Mutating a minibinder against the phosphatase PhoE

The target was the broad specificity phosphatase PhoE from Pseudomonadota: MSKIHLIRHGQSEFNAAYTGNGDVMIFDAPLTERGHTQAKATRHRVADLGIETVICSPLTRAIQTARHIFPSTAMHVHPETREHLAHSCDVGVPPAQLQATFPDMEFDHLPEVWWHQGPLNALGIPVEPWDVFDARIARLKAELHAWKGRPLAVVCHGHVIRGLTGITPDNCDIVELEA

The starting design was a minibinder of 65 residues: MLRREFEKNGIKYIIEINPERTEAKIYVEPQGRDYLYLAKDLPEDISDDELFELAYQKFINFLGG

In silico complex, binder last:
Amino acid sequence: MSKIHLIRHGQSEFNAAYTGNGDVMIFDAPLTERGHTQAKATRHRVADLGIETVICSPLTRAIQTARHIFPSTAMHVHPETREHLAHSCDVGVPPAQLQATFPDMEFDHLPEVWWHQGPLNALGIPVEPWDVFDARIARLKAELHAWKGRPLAVVCHGHVIRGLTGITPDNCDIVELEA
Amino acid sequence: MLRREFEKNGIKYIIEINPERTEAKIYVEPQGRDYLYLAKDLPEDISDDELFELAYQKFINFLGG
Repeated sequence: MSKIHLIRHGQSEFNAAYTGNGDVMIFDAPLTERGHTQAKATRHRVADLGIETVICSPLTRAIQTARHIFPSTAMHVHPETREHLAHSCDVGVPPAQLQATFPDMEFDHLPEVWWHQGPLNALGIPVEPWDVFDARIARLKAELHAWKGRPLAVVCHGHVIRGLTGITPDNCDIVELEA
Repeated sequence: MLRREFEKNGIKYIIEINPERTEAKIYVEPQGRDYLYLAKDLPEDISDDELFELAYQKFINFLGG
């Protein structure tokens, strides 16, 4: 079967500011200048893979990364590829806001709130329980194996890739998911 | 194997680096999460202090979404 290529987004503004000492409160953080550079360089690393279909997370850092890597390929924005919701950067924005930021993309299929909803922590963040996340990733893995248009690229996040493969990626790492 | 324990902001970290200095495993306490992160492709020619700091920074980058 044709391969599935998982790609972690480039460095985000949250990545650059985060020290492990509490949430830095940068919601839906975009890429840094370094993150943009990383993503542009990644285009050359995937050029020979013959990617037919691109899926990306609706988080801004993932969309920005995918647009650099696949500038001429239509993207399927898929909410289940979103990061484990642990911090402010993992809280999304409504589809209308995404549409305003990325006017050439389609977001009409997304619900108003496509990220995890649940009890808020002291900082107002709806932290996703690990069992909920694990179940989401199990369903996503089955869905990706059934997805047509191979080879497939999925631009997503660290915990998603670790959940799918067991491999912990750096920014813009490319990890293969066994078909 | 190199091993260090340290505390940052009430969180205890345990970092173990393999003899080849190419991988790190990271355990996080006391939050009740046994969080294992493999930080691969670590440089061989830096000091032990720099190596542990690099492993920690790679883990923080992973946690940052």

Structures and outcomes alike came from computation, and none was confirmed by experiment.

The site included a polar cluster of target residues, Arg8, His9, Asn15, Arg61 and Asn171, which hydrogen-bonded to the binder's C-terminal end. The binder's helix rested against the target's Tyr18 to Gly20 loop and against a patch formed by Gly158, His159, Arg162, Thr168 and Pro169. Its fourth strand also reached target Thr168. Each variant was built on, and compared with, the best design so far, here called the working design.

The first variant changed tyrosine 37 to proline in the binder's fourth strand. The tyrosine had rested on target Thr168 and hydrogen-bonded to Asp170. With this mutation, the complex was predicted to be less stable, and the starting design was kept. Proline only grazed target Ile167 and Thr168. Losing the tyrosine's contacts probably mattered, and proline, which lacks a backbone NH, generally suits strands poorly.

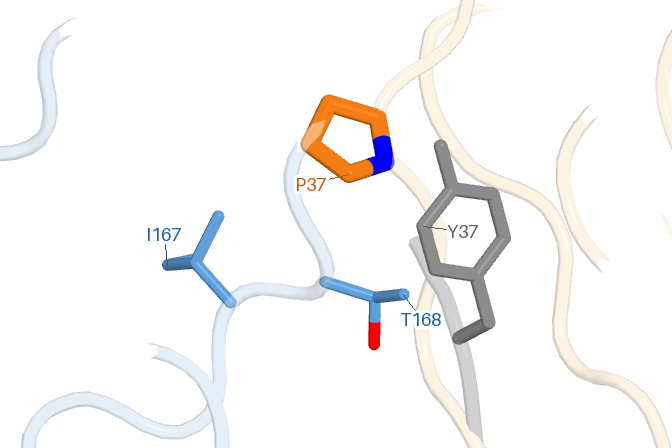
Tyrosine 37 to proline near target Ile167 and Thr168, with the old binder laid onto the new pose, the old side chain gray, the new one orange and target residues blue. Only one of the repeated predictions is pictured each time, with dashes for its possible hydrogen bonds; only those that persist from model to model count as bonds in the text.

Next came leucine 63 to proline in the binder's helix, where the leucine had lightly brushed target Tyr18, His87 and His159. For this variant, predicted affinity fell sharply relative to the working design. No reliable pose emerged. Since the leucine had touched so little, distortion of the helix by proline was a plausible cause.

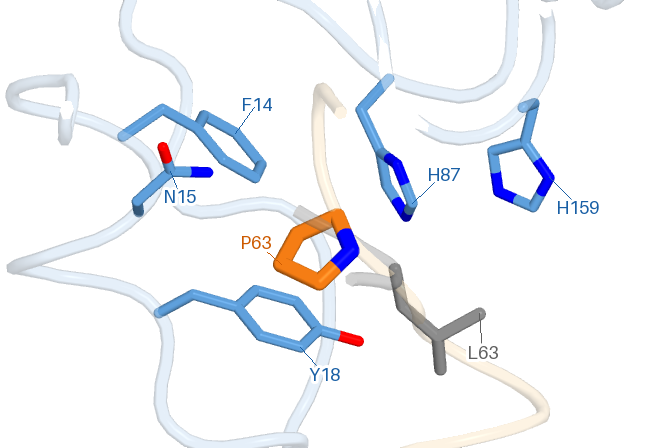
Leucine 63 to proline beside target Tyr18, His87 and His159.

The third variant combined glutamine 31 to glycine, tyrosine 37 to phenylalanine and phenylalanine 62 to methionine. The glutamine, in a loop, had no lasting target contact, the tyrosine met target Thr168 and Asp170, and the helix phenylalanine covered the target patch around His159. The predicted change in binding was an increase, and this became the working design. Binder Phe37 stayed on target Thr168 without the bond to Asp170, while Met62 covered the same patch except Pro169. New hydrogen bonds joined the backbone of binder Asp34 to target Arg162, and that of binder Leu36 to target Thr168. The strand may have settled closer, though no single mutation could be credited.

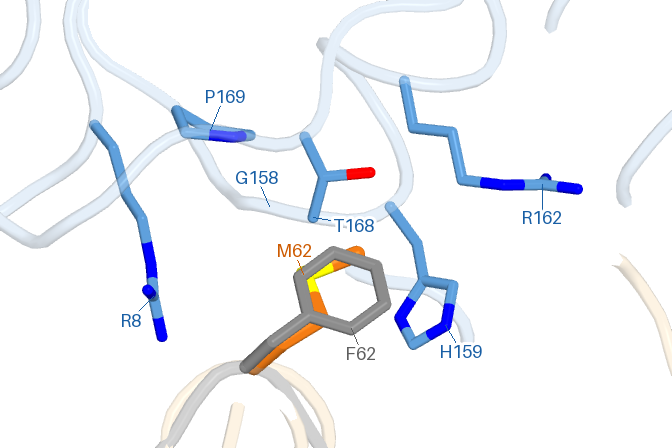
Phenylalanine 62 to methionine among target Gly158, His159, Arg162 and Thr168.

Arginine 33 to glutamine, phenylalanine 37 to aspartate and leucine 63 to valine were then tried together. The arginine, in the fourth strand, had lain against target Trp130 and formed a salt bridge with Asp134, despite the nearby positive charge of Arg162. The phenylalanine had touched target Thr168, and the leucine's backbone had bonded to target His87. Put simply, the binder was predicted to stick far less tightly. The pose shifted, and although Asp37 hydrogen-bonded to target Thr168, the salt bridge disappeared and binder Tyr35 left target His159. The new contacts apparently could not repay those losses.

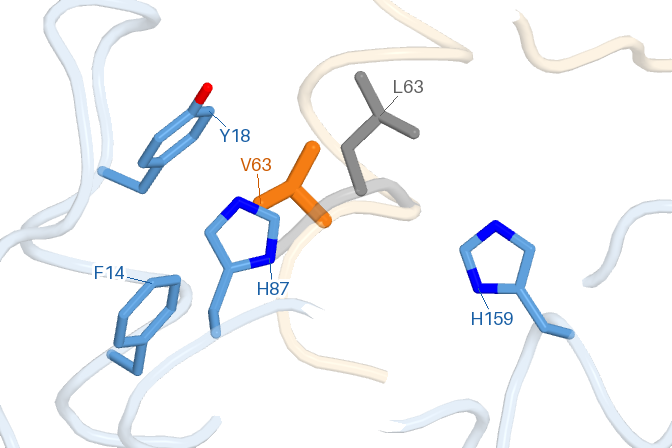
Leucine 63 to valine near target Phe14, Tyr18 and His87.

Another variant carried isoleucine 60 to tyrosine, methionine 62 to threonine and glycine 65 to threonine. The helix isoleucine had leaned on target Tyr18, Thr19 and Gly20, the methionine had covered the target's His159 patch, and the terminal glycine's backbone had bonded to target His9 and Arg61. The prediction marked this variant as strongly affinity-lowering. The binder could not be placed with confidence, so no contacts were available to single out a cause.

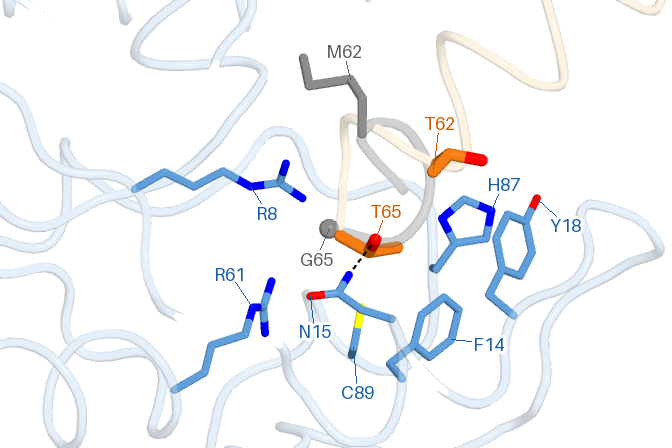
Glycine 65 to threonine and methionine 62 to threonine, with target Arg8, Asn15, Arg61 and His87.

Glycine 65 to isoleucine, made alone, altered the terminal residue that bonded to target His9 and Arg61. Once the binder acquired it, the complex was expected to be far less stable. The backbone bonds survived, and the isoleucine added contacts with target Glu83 and His159. A bulky nonpolar group may have been costly in such polar surroundings, where it could displace water without replacing its hydrogen bonds.

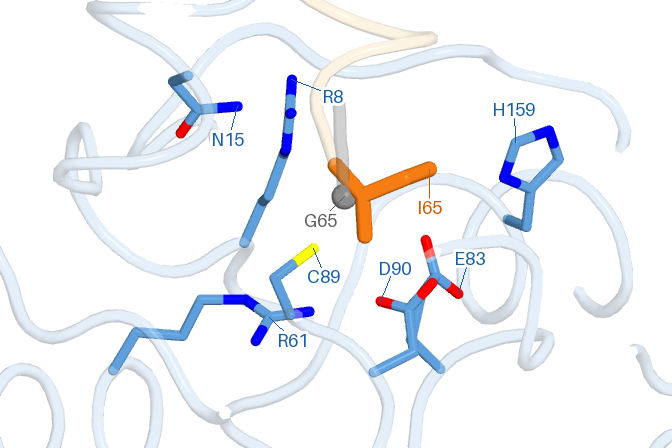
Glycine 65 to isoleucine among target Arg61, Glu83 and His159.

One position earlier, glycine 64 to isoleucine replaced a helix residue whose backbone bonded to target Asn15. Computed affinity dropped far below that of the working design. The isoleucine kept that bond and pressed against target Phe14, Asn15 and Tyr18, but binder Asn61 lost its side-chain bond to target Arg8, and binder Leu63 its bond to target His87. Making room for the side chain probably nudged its neighbours out of position.

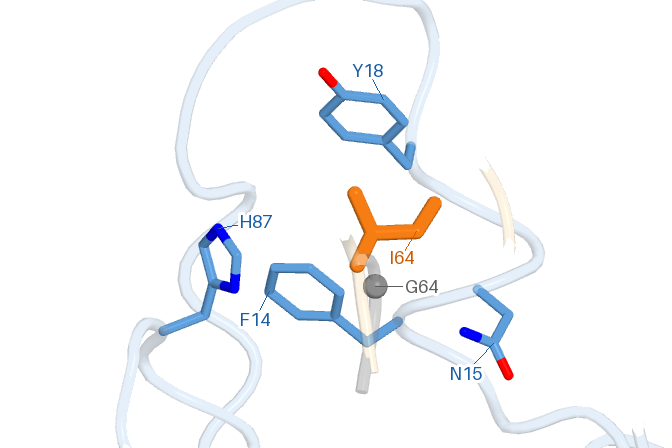
Glycine 64 to isoleucine beside target Phe14, Asn15 and Tyr18.

The next variant joined leucine 36 to serine, asparagine 61 to tryptophan and methionine 62 to aspartate. The strand leucine's backbone had bonded to target Thr168, the helix asparagine had bonded to target Arg8, Asn15 and Asn171, and the methionine had sat on the target's His159 patch. The modelled change in binding was a large decrease. There was no dependable pose. Crowding by tryptophan and charge from aspartate were both plausible causes, but this variant could not separate them.

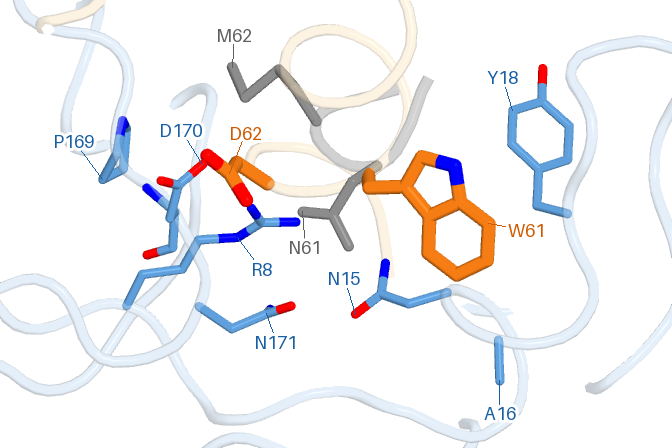
Asparagine 61 to tryptophan and methionine 62 to aspartate, laid onto the earlier design's pose near target Arg8, Asn15 and Asn171.

Methionine 62 to aspartate was then made alone, replacing the side chain that lay across target Gly158, His159, Arg162 and Thr168. In short, the binder was predicted to hold on far more weakly. Again its placement was uncertain. A short, charged side chain probably could not supply methionine's nonpolar packing, even with target Arg162 nearby.

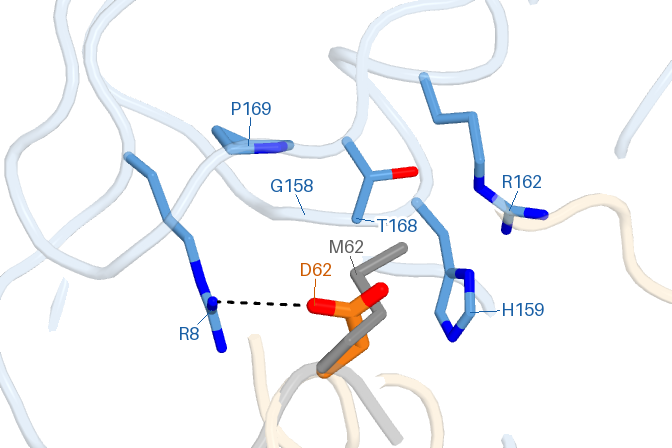
Methionine 62 to aspartate with target Gly158, His159, Arg162 and Thr168.

Methionine 62 to glutamate put a longer acid in place of the residue covering that same patch. This variant was classed as strongly affinity-lowering in the prediction. It too gave no trustworthy pose, suggesting that the trouble with aspartate went beyond reach and that the position disfavored negative charge.

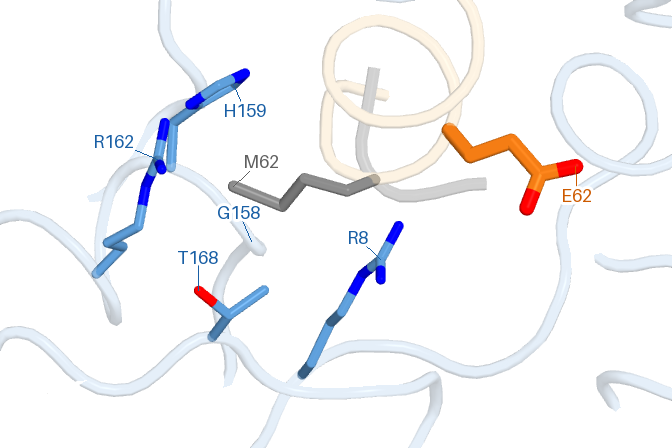
Methionine 62 to glutamate with target Arg8, His159, Arg162 and Thr168.

Back on the strand, phenylalanine 37 to glutamate replaced the ring resting on target Thr168. With this mutation, the modelled complex was far less stable. Glutamate hardly reached Thr168, binder Leu36 lost its backbone pairing with that residue, and binder Leu38 came away from target Ile167. The ring had probably helped seat this whole stretch of strand.

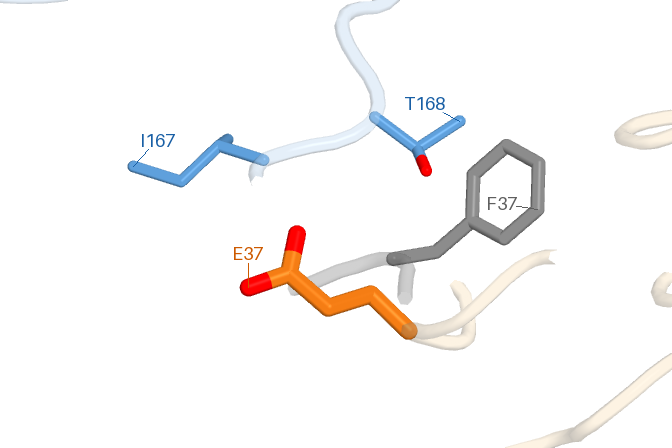
Phenylalanine 37 to glutamate beside target Ile167 and Thr168.

Asparagine 61 to glutamate changed a residue that bonded to target Arg8 and Asn171 through its side chain, and to Arg8 and Asn15 through its backbone. For this variant, predicted affinity fell steeply. Of those bonds, only the backbone ones remained. An acid might have seemed a natural partner for arginine, but the site apparently favored the shorter amide, which can both donate and accept hydrogen bonds.

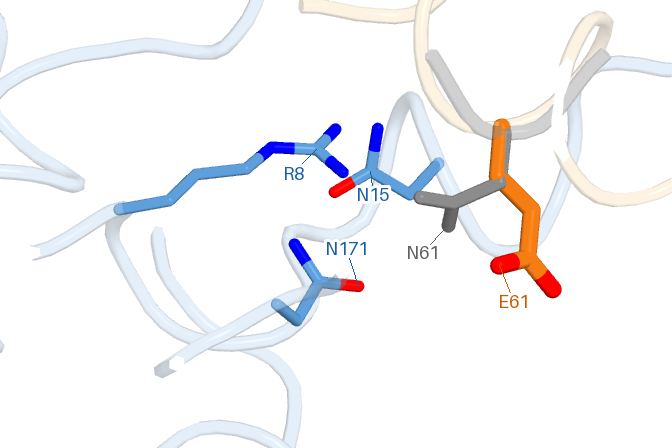
Asparagine 61 to glutamate among target Arg8, Asn15 and Asn171.

In a binder loop, asparagine 9 to serine shortened a side chain that hydrogen-bonded to target Asn21. The computed change in binding was negligible, and the working design kept its asparagine. Serine bonded to the same partner, which probably explained the tolerance.

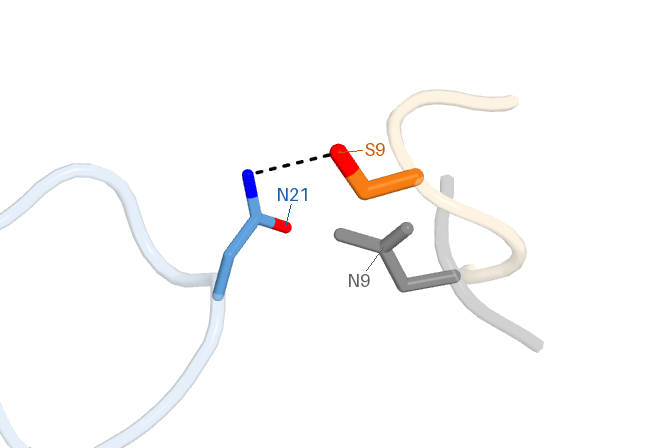
Asparagine 9 to serine near target Asn21, with the old binder laid onto the new pose.

Phenylalanine 59 to isoleucine altered a helix residue with no persistent target contact. Put simply, the binder was predicted to stick far more tightly, and this became the working design. Isoleucine made no lasting contact either. Elsewhere, the backbone of binder Gly31 bonded to target Trp130, binder Tyr35 met target Thr168, and target Arg162 traded packing against binder Met62 for binder Arg33. The mutation may have adjusted how the helix sat against the binder's own strands, but direct contacts did not explain the gain.

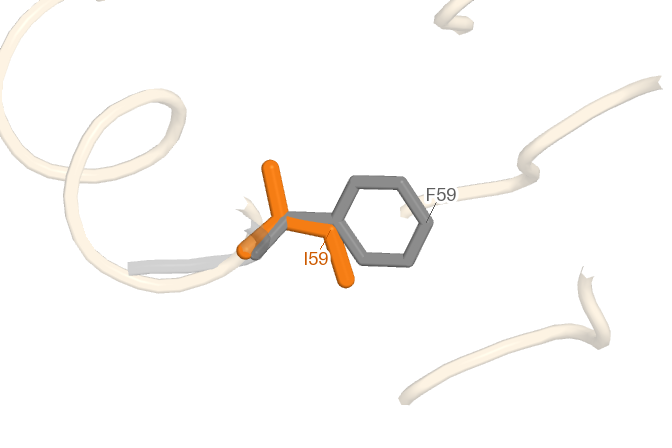
Phenylalanine 59 to isoleucine, with no target residue close enough to be drawn.

Glycine 65 to isoleucine was tried on this new background, where the glycine still bonded to target His9 and Arg61. The prediction labelled the variant strongly affinity-lowering. This time those bonds vanished, and the backbones of binder residues 64 and 65 bonded to target Tyr18. Both attempts suggested that the polar cluster accommodated a bulky terminal residue poorly.

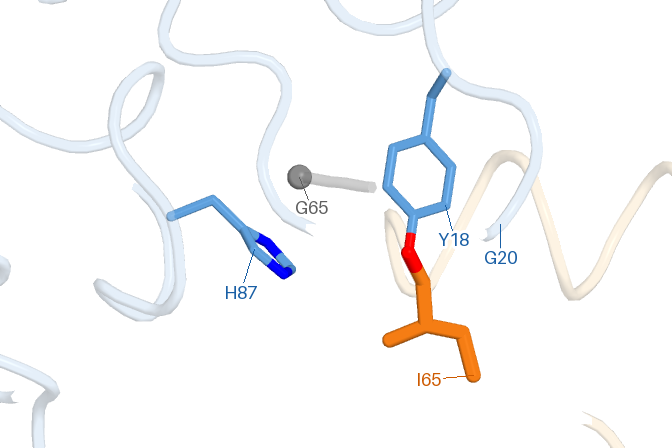
Glycine 65 to isoleucine near target Tyr18, Gly20 and His87, with the old binder laid onto the new pose.

Arginine 3 to lysine, glutamate 23 to lysine and leucine 63 to glycine came together. The first two sat in strands without sustained target contact, while the leucine's backbone bonded to target His87. Given these mutations, the complex was predicted to be much less stable. Gly63 merely skimmed target Phe14, Tyr18 and His87. The binder's tail gained backbone bonds, but its Gly31 and Tyr35 lost their holds on target Trp130 and His159, respectively. Glycine may have loosened the helix end, although the lysines could not be ruled out.

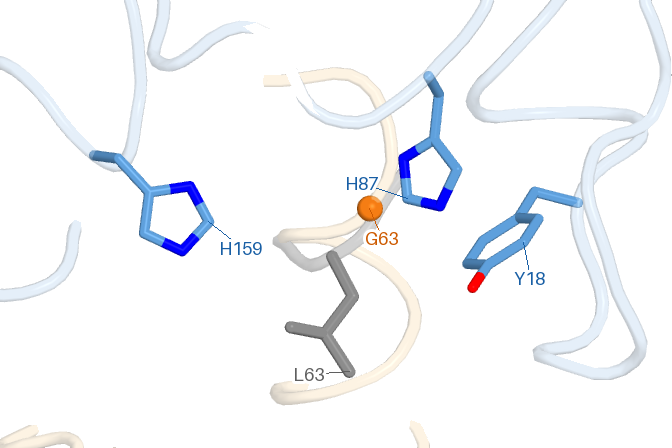
Leucine 63 to glycine beside target Tyr18, His87 and His159.

A further variant combined asparagine 9 to methionine, isoleucine 11 to tyrosine and lysine 58 to tyrosine. The asparagine had rested on target Asn21, the isoleucine in the second strand had grazed target Gly20, and the helix lysine had formed a salt bridge with target Asp170. Predicted affinity fell relative to the working design. Contacts at positions 9 and 11 were much as before, while Tyr58 simply lay against target Asp170. The lost salt bridge was the likeliest cause, though it was never tested alone.

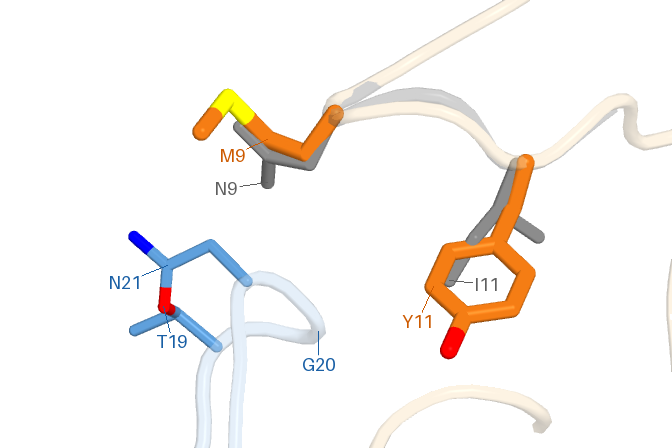
Asparagine 9 to methionine and isoleucine 11 to tyrosine near target Thr19, Gly20 and Asn21.

The best design overall carried glutamine 31 to glycine, tyrosine 37 to phenylalanine, phenylalanine 59 to isoleucine and phenylalanine 62 to methionine. Its interface was modelled confidently, and it was predicted to bind far better than the start. Its sequence was: MLRREFEKNGIKYIIEINPERTEAKIYVEPGGRDYLFLAKDLPEDISDDELFELAYQKIINMLGG

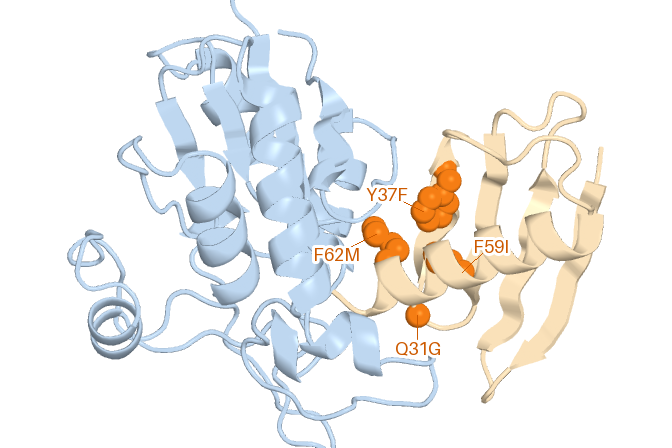
The whole final complex, with the target pale blue, the binder pale orange and side chains that differ from the start as orange spheres.

The predictions favored a binder whose helix end fitted the target's polar cluster. That meant an amide at position 61 for target Arg8 and Asn171, helix-friendly leucine at 63, and glycines at 64 and 65 offering their backbones to target Asn15, His9 and Arg61. Nonpolar side chains lay alongside, with binder Ile60 on target Tyr18 and Thr19, and binder Met62 on target Gly158, His159 and Thr168. Isoleucine was strongly preferred to phenylalanine at 59, apparently through an indirect effect.

They also favored a fourth strand seated on the target, with the backbone of binder Leu36 paired to target Thr168 and an aromatic ring at 37. The best design kept salt bridges from binder Arg33 to target Asp134 and from binder Lys58 to target Asp170, while position 9 accepted asparagine or serine. The predictions argued against proline at 37 or 63, acids at 37, 61 or 62, and bulk at 64 or 65, even where the larger side chain added contacts.